Minibinder variants against a bacterial phosphatase

An arginine in a loop near the start of the target's chain stood out at this site, with acidic, aromatic and amide side chains of the binder gathered around it. The target was a bacterial phosphatase, possibly a single domain of one, and the binder was a helical miniprotein of 78 residues. Nothing was measured in a lab: every structure and outcome here was a computer prediction.

Target sequence: MTTLTMMRQFLPISDTLATAGQPTEAEFVALAQAGYEVVINLALPTSDHALPDEQAAVAGLGMAYVAIPVVWENPTLTDLDQFFAAMDTYQGRKILVHCALNMRVSVFVYLYRVLKLGLDPAAAQQDLLSIWQPNECWQRFIDQAIASL

Starting binder: SEKEEEEKRNKEFKKIYPKIKGEVRKEFLKWAKKEGPKKKDPESFQEGAFTVFDAVFKKEGFELGNDFLKFLFKKFAA

Predicted complex (target, then binder):
Amino acid sequence: MTTLTMMRQFLPISDTLATAGQPTEAEFVALAQAGYEVVINLALPTSDHALPDEQAAVAGLGMAYVAIPVVWENPTLTDLDQFFAAMDTYQGRKILVHCALNMRVSVFVYLYRVLKLGLDPAAAQQDLLSIWQPNECWQRFIDQAIASL
Amino acid sequence: SEKEEEEKRNKEFKKIYPKIKGEVRKEFLKWAKKEGPKKKDPESFQEGAFTVFDAVFKKEGFELGNDFLKFLFKKFAA
Repeated sequence: MTTLTMMRQFLPISDTLATAGQPTEAEFVALAQAGYEVVINLALPTSDHALPDEQAAVAGLGMAYVAIPVVWENPTLTDLDQFFAAMDTYQGRKILVHCALNMRVSVFVYLYRVLKLGLDPAAAQQDLLSIWQPNECWQRFIDQAIASL
Repeated sequence: SEKEEEEKRNKEFKKIYPKIKGEVRKEFLKWAKKEGPKKKDPESFQEGAFTVFDAVFKKEGFELGNDFLKFLFKKFAA
């Protein structure tokens, strides 16, 4: 039986939100069985280990699917606004947000929790740092997002 | 129980790893030299390294989890 804890960089954030790297097809089945309702994918469709048709696989399991491709070298506030809009649309649903290895997602979810949910930055930072230490590019993106809101 | 399963996996890892750590290092360095430079960003590089570690341990019938993968990455790629 496939378990969620074996998923690449799986991190439960709350009862309704988890983050991860790229799920396999079997892991999407496990997500659906665990009651997940929405999948948000920040990876590029050309990403290593991308499924041939992830939208079809996710929709075939009865989950909503949102793709917001984030270019590693150039995350943008437009990307972030799209992510916030998706989170608002599915508020109250059980959501899985993923990319290739949870690095991009960990930053986007950190910003969501601080800027939209008002969580203490120190508390939200622990989850981000459990995944990685953002490099200069991603730290500048974080600073830019915080300064703009 | 989940704690008992985790303890069993930790004990098995501790038995396997010393026997194959030379092979893990060799395969990682081989991959890092040949395929590593083709990875354009840190996320792709780390995912590739995880795949190498998985492949070596799969030969021993052991499925790595995220904590073991992070440990190996820190040990060999840091």

The arginine was R8, and it formed salt bridges with E47 and D54 on the binder's second helix. From the same helix, E43 reached the target's A100 to R104 segment. The binder's preceding loop met the target's D48 and W72, while its third helix hydrogen-bonded to target backbone. Each mutant was made from, and compared with, the best design so far, called the baseline.

Mutant 1. R9I put a branched hydrocarbon in the binder's first helix, where the arginine had only grazed the target's M6. The mutant was predicted to bind worse, and the starting design remained the baseline. It could not be placed reliably on the target, and so faint an original contact did little to explain the loss.

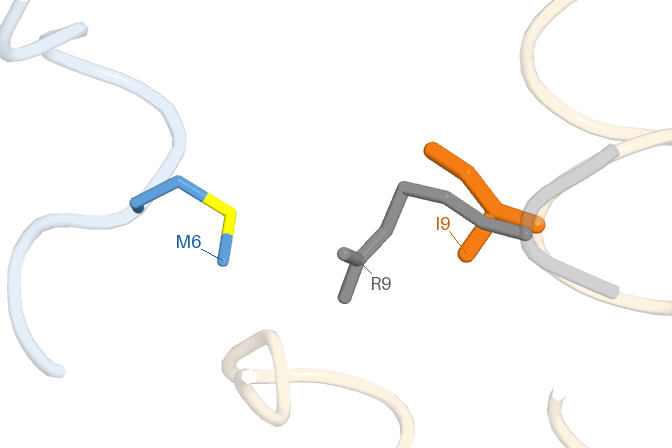
The binder's R9I edit beside the target's M6, with the old side chain in gray, the new one in orange and the target in blue. These views use one predicted model apiece and draw its polar contacts as dashes; the discussion ignores those that don't recur across predictions.

Mutant 2. T51K introduced a positive charge in the binder's second helix, at a threonine on the fringe of the target's R8 and H49. The modelled interface deteriorated, and the edit was dropped. No dependable arrangement of the complex emerged, but a lysine here would probably repel R8 and compete with it for the binder's nearby carboxylates.

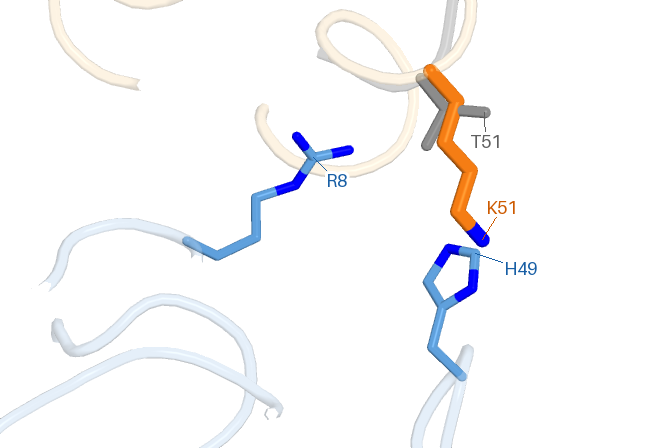
T51K on the binder, shown with the target's R8 and H49.

Mutant 3. R9K kept the charge of the binder arginine that brushed the target's M6, but traded its guanidinium for an amine. This was a poorer predicted binder than the baseline, and its position on the target was uncertain. Since neither isoleucine nor lysine could stand in, arginine's reach or its flat, hydrogen-bonding tip may have mattered more than charge alone.

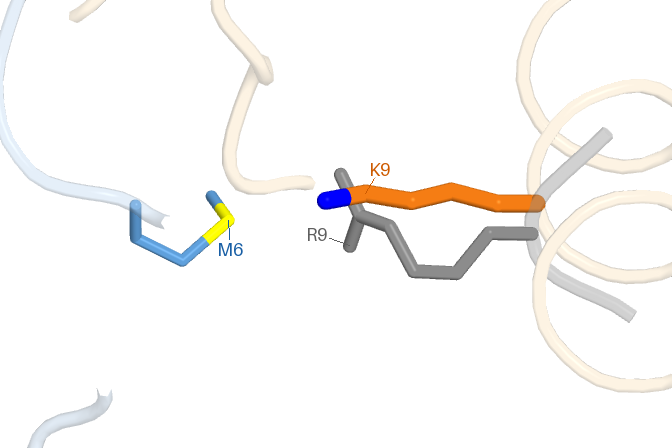
The binder's R9K edit near M6 of the target.

Mutant 4. N66Y placed an aromatic ring in the binder's third helix. The asparagine had hydrogen-bonded to the backbone of the target's M7 and Q9 and rested against R8. Predicted binding was worse, and the new contacts could not be established. A small amide can both donate and accept hydrogen bonds along an exposed backbone, a pairing that the much larger tyrosine probably could not reproduce.

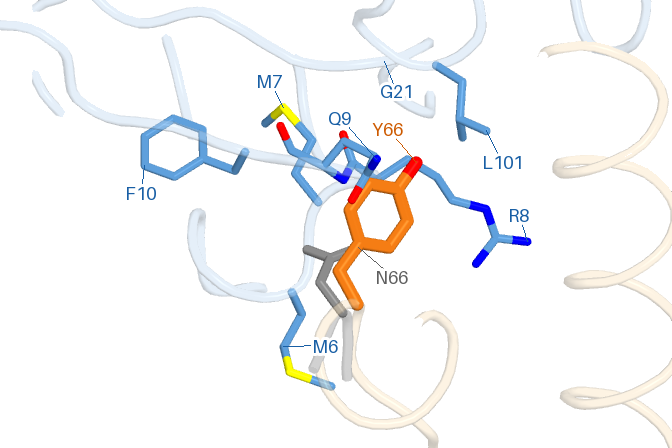
N66Y on the binder, with target residues including M7, R8 and Q9.

Mutant 5. D41S shortened and neutralized a binder loop residue that had leaned on the target's W72, just ahead of the second helix. The modelled interface deteriorated sharply, leaving no trustworthy placement of the binder. Serine may have been too short to stay against the indole ring or to hold the loop in shape.

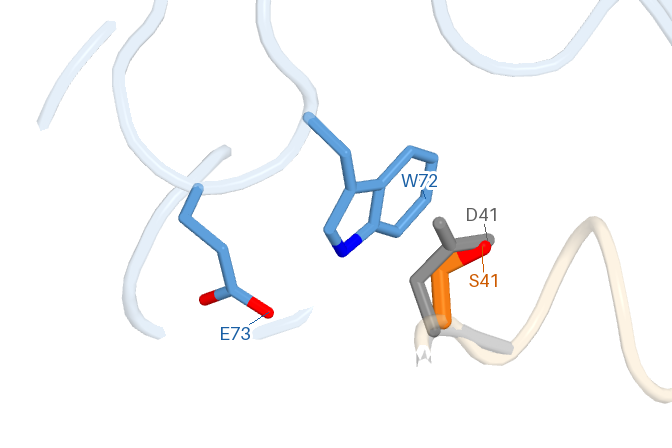
The binder's D41S edit next to the target's W72 and E73.

Mutant 6. D41N replaced the same aspartate, lying against the target's W72, with a neutral amide of nearly equal size. The mutant was predicted to bind better and became the baseline. N41 kept the contact with W72, and the binder's F50 gained one with the target's Q9. Taken with the serine result, this suggested that shedding the charge helped as long as the shape was preserved, perhaps by easing repulsion from the target's nearby E73.

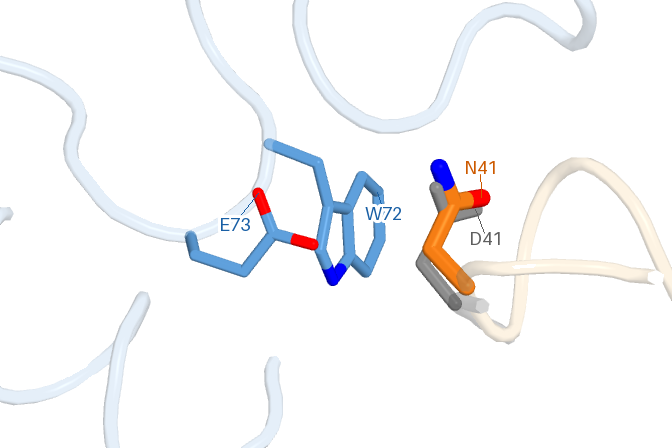
D41N on the binder, shown with W72 and E73 of the target.

Mutant 7. N66Q added a methylene to the binder amide that, in the new baseline, bonded to the backbone of the target's M7 and Q9 and lay against Q9. The result was a far poorer predicted binder, for which no reliable complex was obtained. With tyrosine and glutamine both disfavored, the backbone pairing seemed to require an amide at just the distance that asparagine provided.

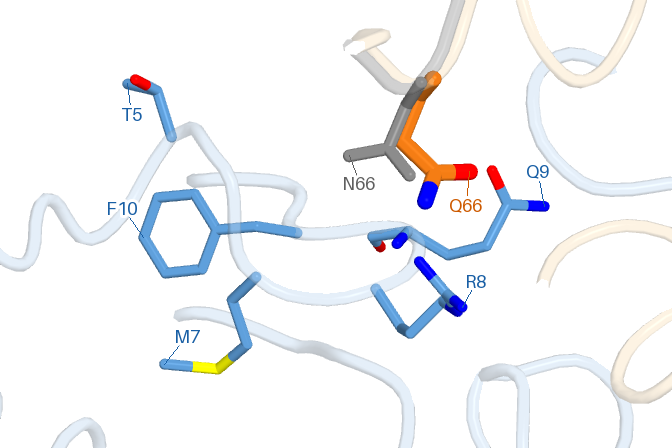
The binder's N66Q edit alongside the target's T5, M7, R8, Q9 and F10.

Mutant 8. K70H put an imidazole in the binder's third helix, where lysine had hydrogen-bonded to the backbone of the target's S130. The mutant was predicted to bind much worse, and where it sat was unclear. Histidine is shorter and mostly uncharged at neutral pH, so it probably could not offer the backbone carbonyl an equivalent donor.

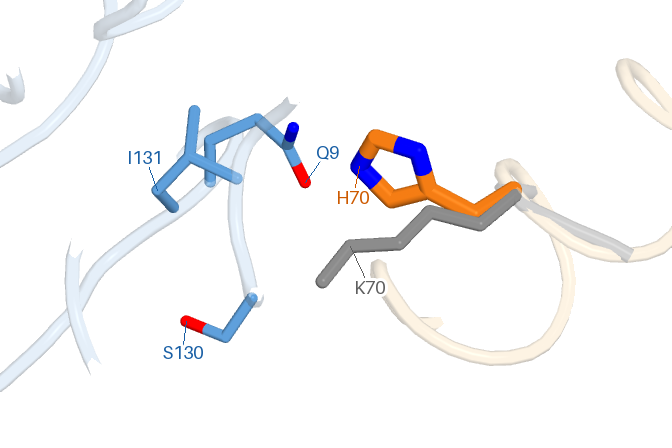
K70H on the binder, with the target's Q9, S130 and I131.

Mutant 9. K40N removed a positive charge from the binder's loop, at a lysine in only marginal contact with the target's E73. The modelled interface deteriorated severely, and the binder had no well-defined position. The contacts did not account for so large an effect, although longer-range attraction to E73 or a role in loop shape was possible.

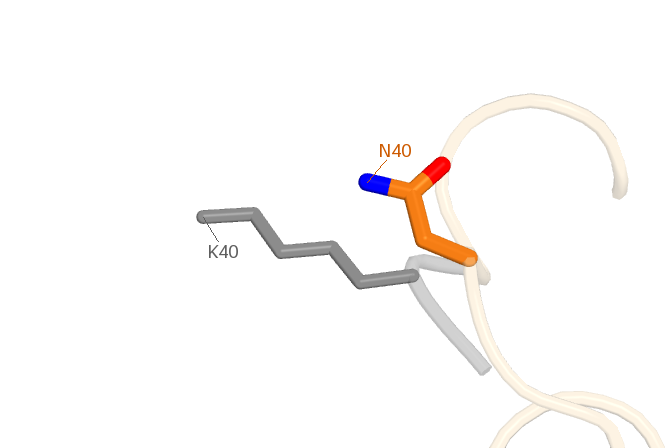
The binder's K40N edit, with no target residue near enough to be drawn.

Mutant 10. G65L added a bulky side chain in the loop before the binder's third helix, where glycine had just skimmed the target's M6. Predicted binding was far worse, with no credible placement to inspect. Glycine allows backbone angles that leucine tolerates poorly, so the edit may have distorted the turn and displaced the binder's neighboring N66.

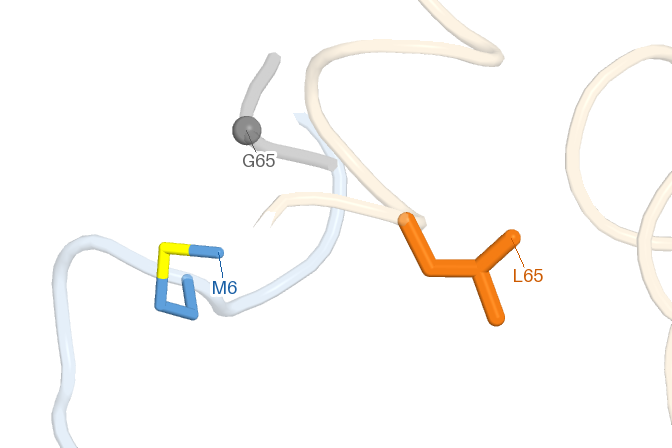
G65L on the binder beside M6 of the target.

Mutant 11. E47F exchanged an acid for an aromatic ring in the binder's second helix. The glutamate had formed a salt bridge with the target's R8, hydrogen-bonded to H49, and lain against H49 and L101. The mutant was predicted to bind about as well as the baseline and was not carried forward. F47 touched the target's R8, Q22, H49, A100 and L101 and made a backbone hydrogen bond with R8, while the binder's F50 lost its contact with Q9. The broader packing may have roughly repaid the lost polar interactions.

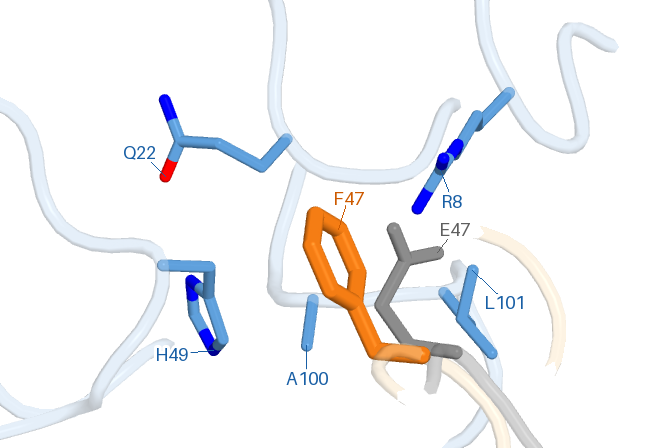
The binder's E47F edit among the target's R8, Q22, H49, A100 and L101.

Mutant 12. E43M substituted a nonpolar chain near the start of the binder's second helix. The glutamate had nestled among the target's W72, A100, L101 and M103, hydrogen-bonding to the backbone of L101 and M103 and pairing with the charge of R104. This mutant was a much poorer predicted binder, and its contacts could not be assigned with confidence. Backbone amides next to an arginine make a natural pocket for an anion, which methionine presumably left unsatisfied.

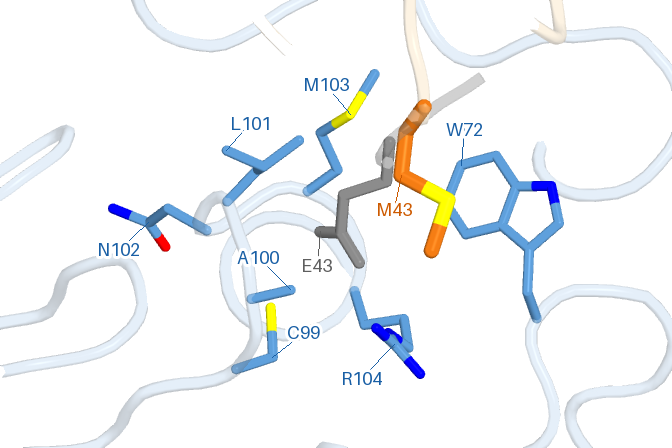
E43M on the binder, with the target's W72 and its C99 to R104 segment.

Mutant 13. T51D placed a negative charge at the binder threonine that had lightly touched the target's R8 and H49. The modelled interface improved greatly, and D41N/T51D became the baseline. D51 formed a salt bridge with R8 and a hydrogen bond with H49, taking over both from the binder's E47. That glutamate also left the target's L101, gained a backbone hydrogen bond with R8 and came close to the like-charged D48. Position 51 appeared better placed to present a carboxylate to R8 and H49, a reading consistent with the earlier loss on introducing lysine.

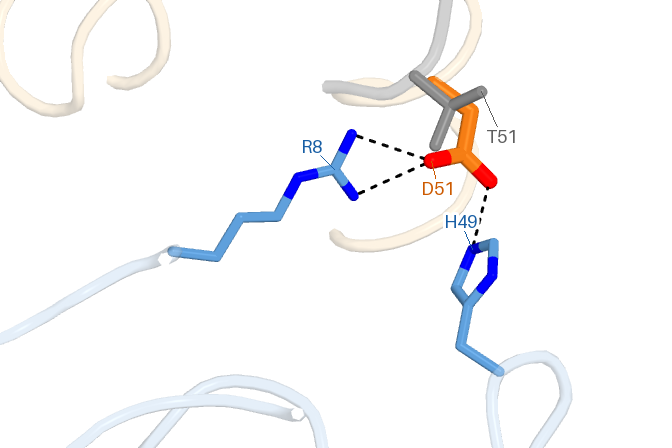
The binder's T51D edit with R8 and H49 of the target.

Mutant 14. F50W enlarged a ring in the binder's second helix that had rested on the target's R8 and L101. The mutant was predicted to bind better, and the edit joined the baseline. W50 lay across the target's R8, Q9 and L101, while the binder's E43 gained hydrogen bonds to the target's W72 and the backbone of N102. The wider indole probably covered this surface more fully and may have helped seat E43 in its pocket.

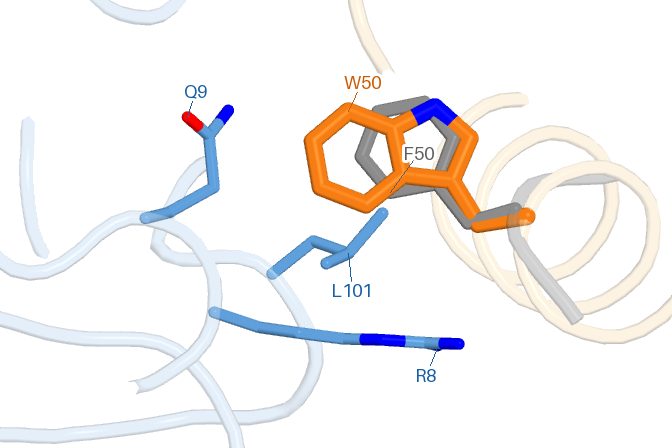
F50W on the binder, shown with the target's R8, Q9 and L101.

Mutant 15. F76Y added a hydroxyl to a ring in the binder's third helix that had no consistent contact with the target. The modelled interface was essentially unchanged, so the baseline kept its phenylalanine. Tyrosine made no lasting contact either, which likely explained why the choice mattered so little.

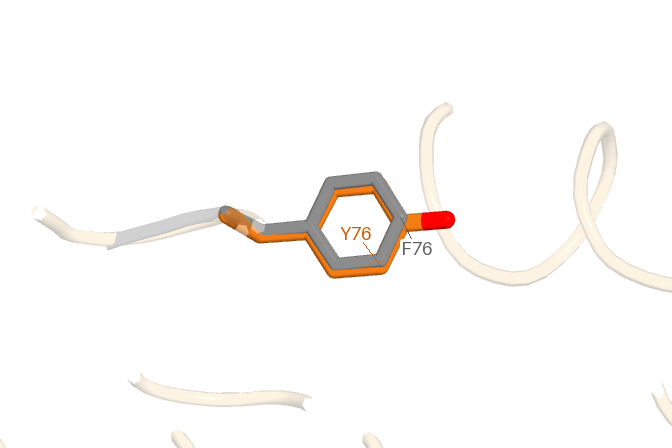
The binder's F76Y edit, with no target residue close enough to appear.

Mutant 16. E43Y put a phenol in place of the binder glutamate lodged among the target's W72, A100, L101 and M103. By then its carboxylate bonded to W72, to the backbone from L101 to M103, and to R104. The mutant was a poorer predicted binder and was set aside. Y43 still pressed against W72, A100, L101, M103 and R104, but the hydrogen bonds and salt bridge were gone, and the binder's Q46 lost touch with the target's M103. As with methionine, bulk apparently could not replace the charge and hydrogen bonding.

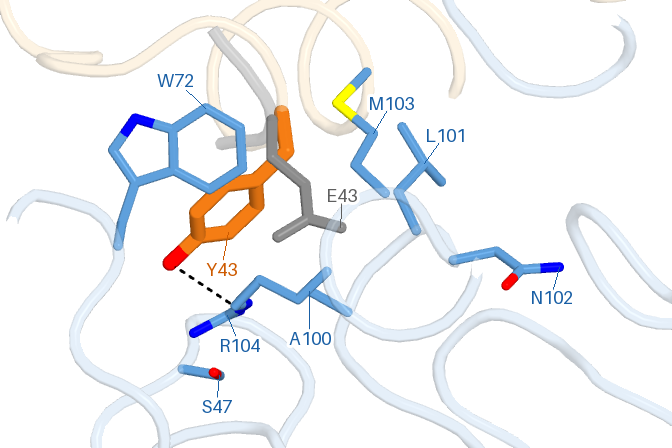
E43Y on the binder, with target residues including W72 and A100 to R104.

The best design overall was mutant 14, which carried D41N/F50W/T51D. It was predicted to bind far better than the starting design, and its interface was modelled with confidence.

Final binder: SEKEEEEKRNKEFKKIYPKIKGEVRKEFLKWAKKEGPKKKNPESFQEGAWDVFDAVFKKEGFELGNDFLKFLFKKFAA

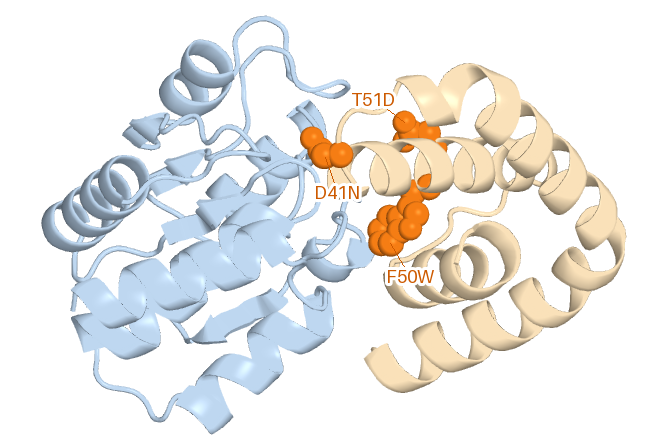
The whole final complex, with the target in pale blue, the binder in pale orange and the side chains changed by D41N/F50W/T51D as orange spheres.

The predictions favored a binder that brought carboxylates to the target's R104 and R8. At R104, the binder's E43 supplied the charge and accepted hydrogen bonds from the adjoining backbone. At R8, the binder's D51 and D54 formed salt bridges, with D51 also reaching the target's H49 and a large aromatic, W50, covering R8, Q9 and L101. Around this core, the preferred binder residues were asparagine at 41 against the target's W72, asparagine at 66 along the backbone of T5, M7 and Q9, and lysine at 70 for the backbone of S130. The binder's K39 paired with the target's D48, though neither K39 nor D54 was varied.

The predictions weighed against uncharged bulk at binder position 43, a positive charge at 51, larger side chains at 66, serine at 41 and histidine at 70. They also favored keeping the binder's R9, K40 and G65, whose light contacts were no sign that they could be changed freely. Phenylalanine at 47 and tyrosine at 76 were tolerated, with no predicted gain.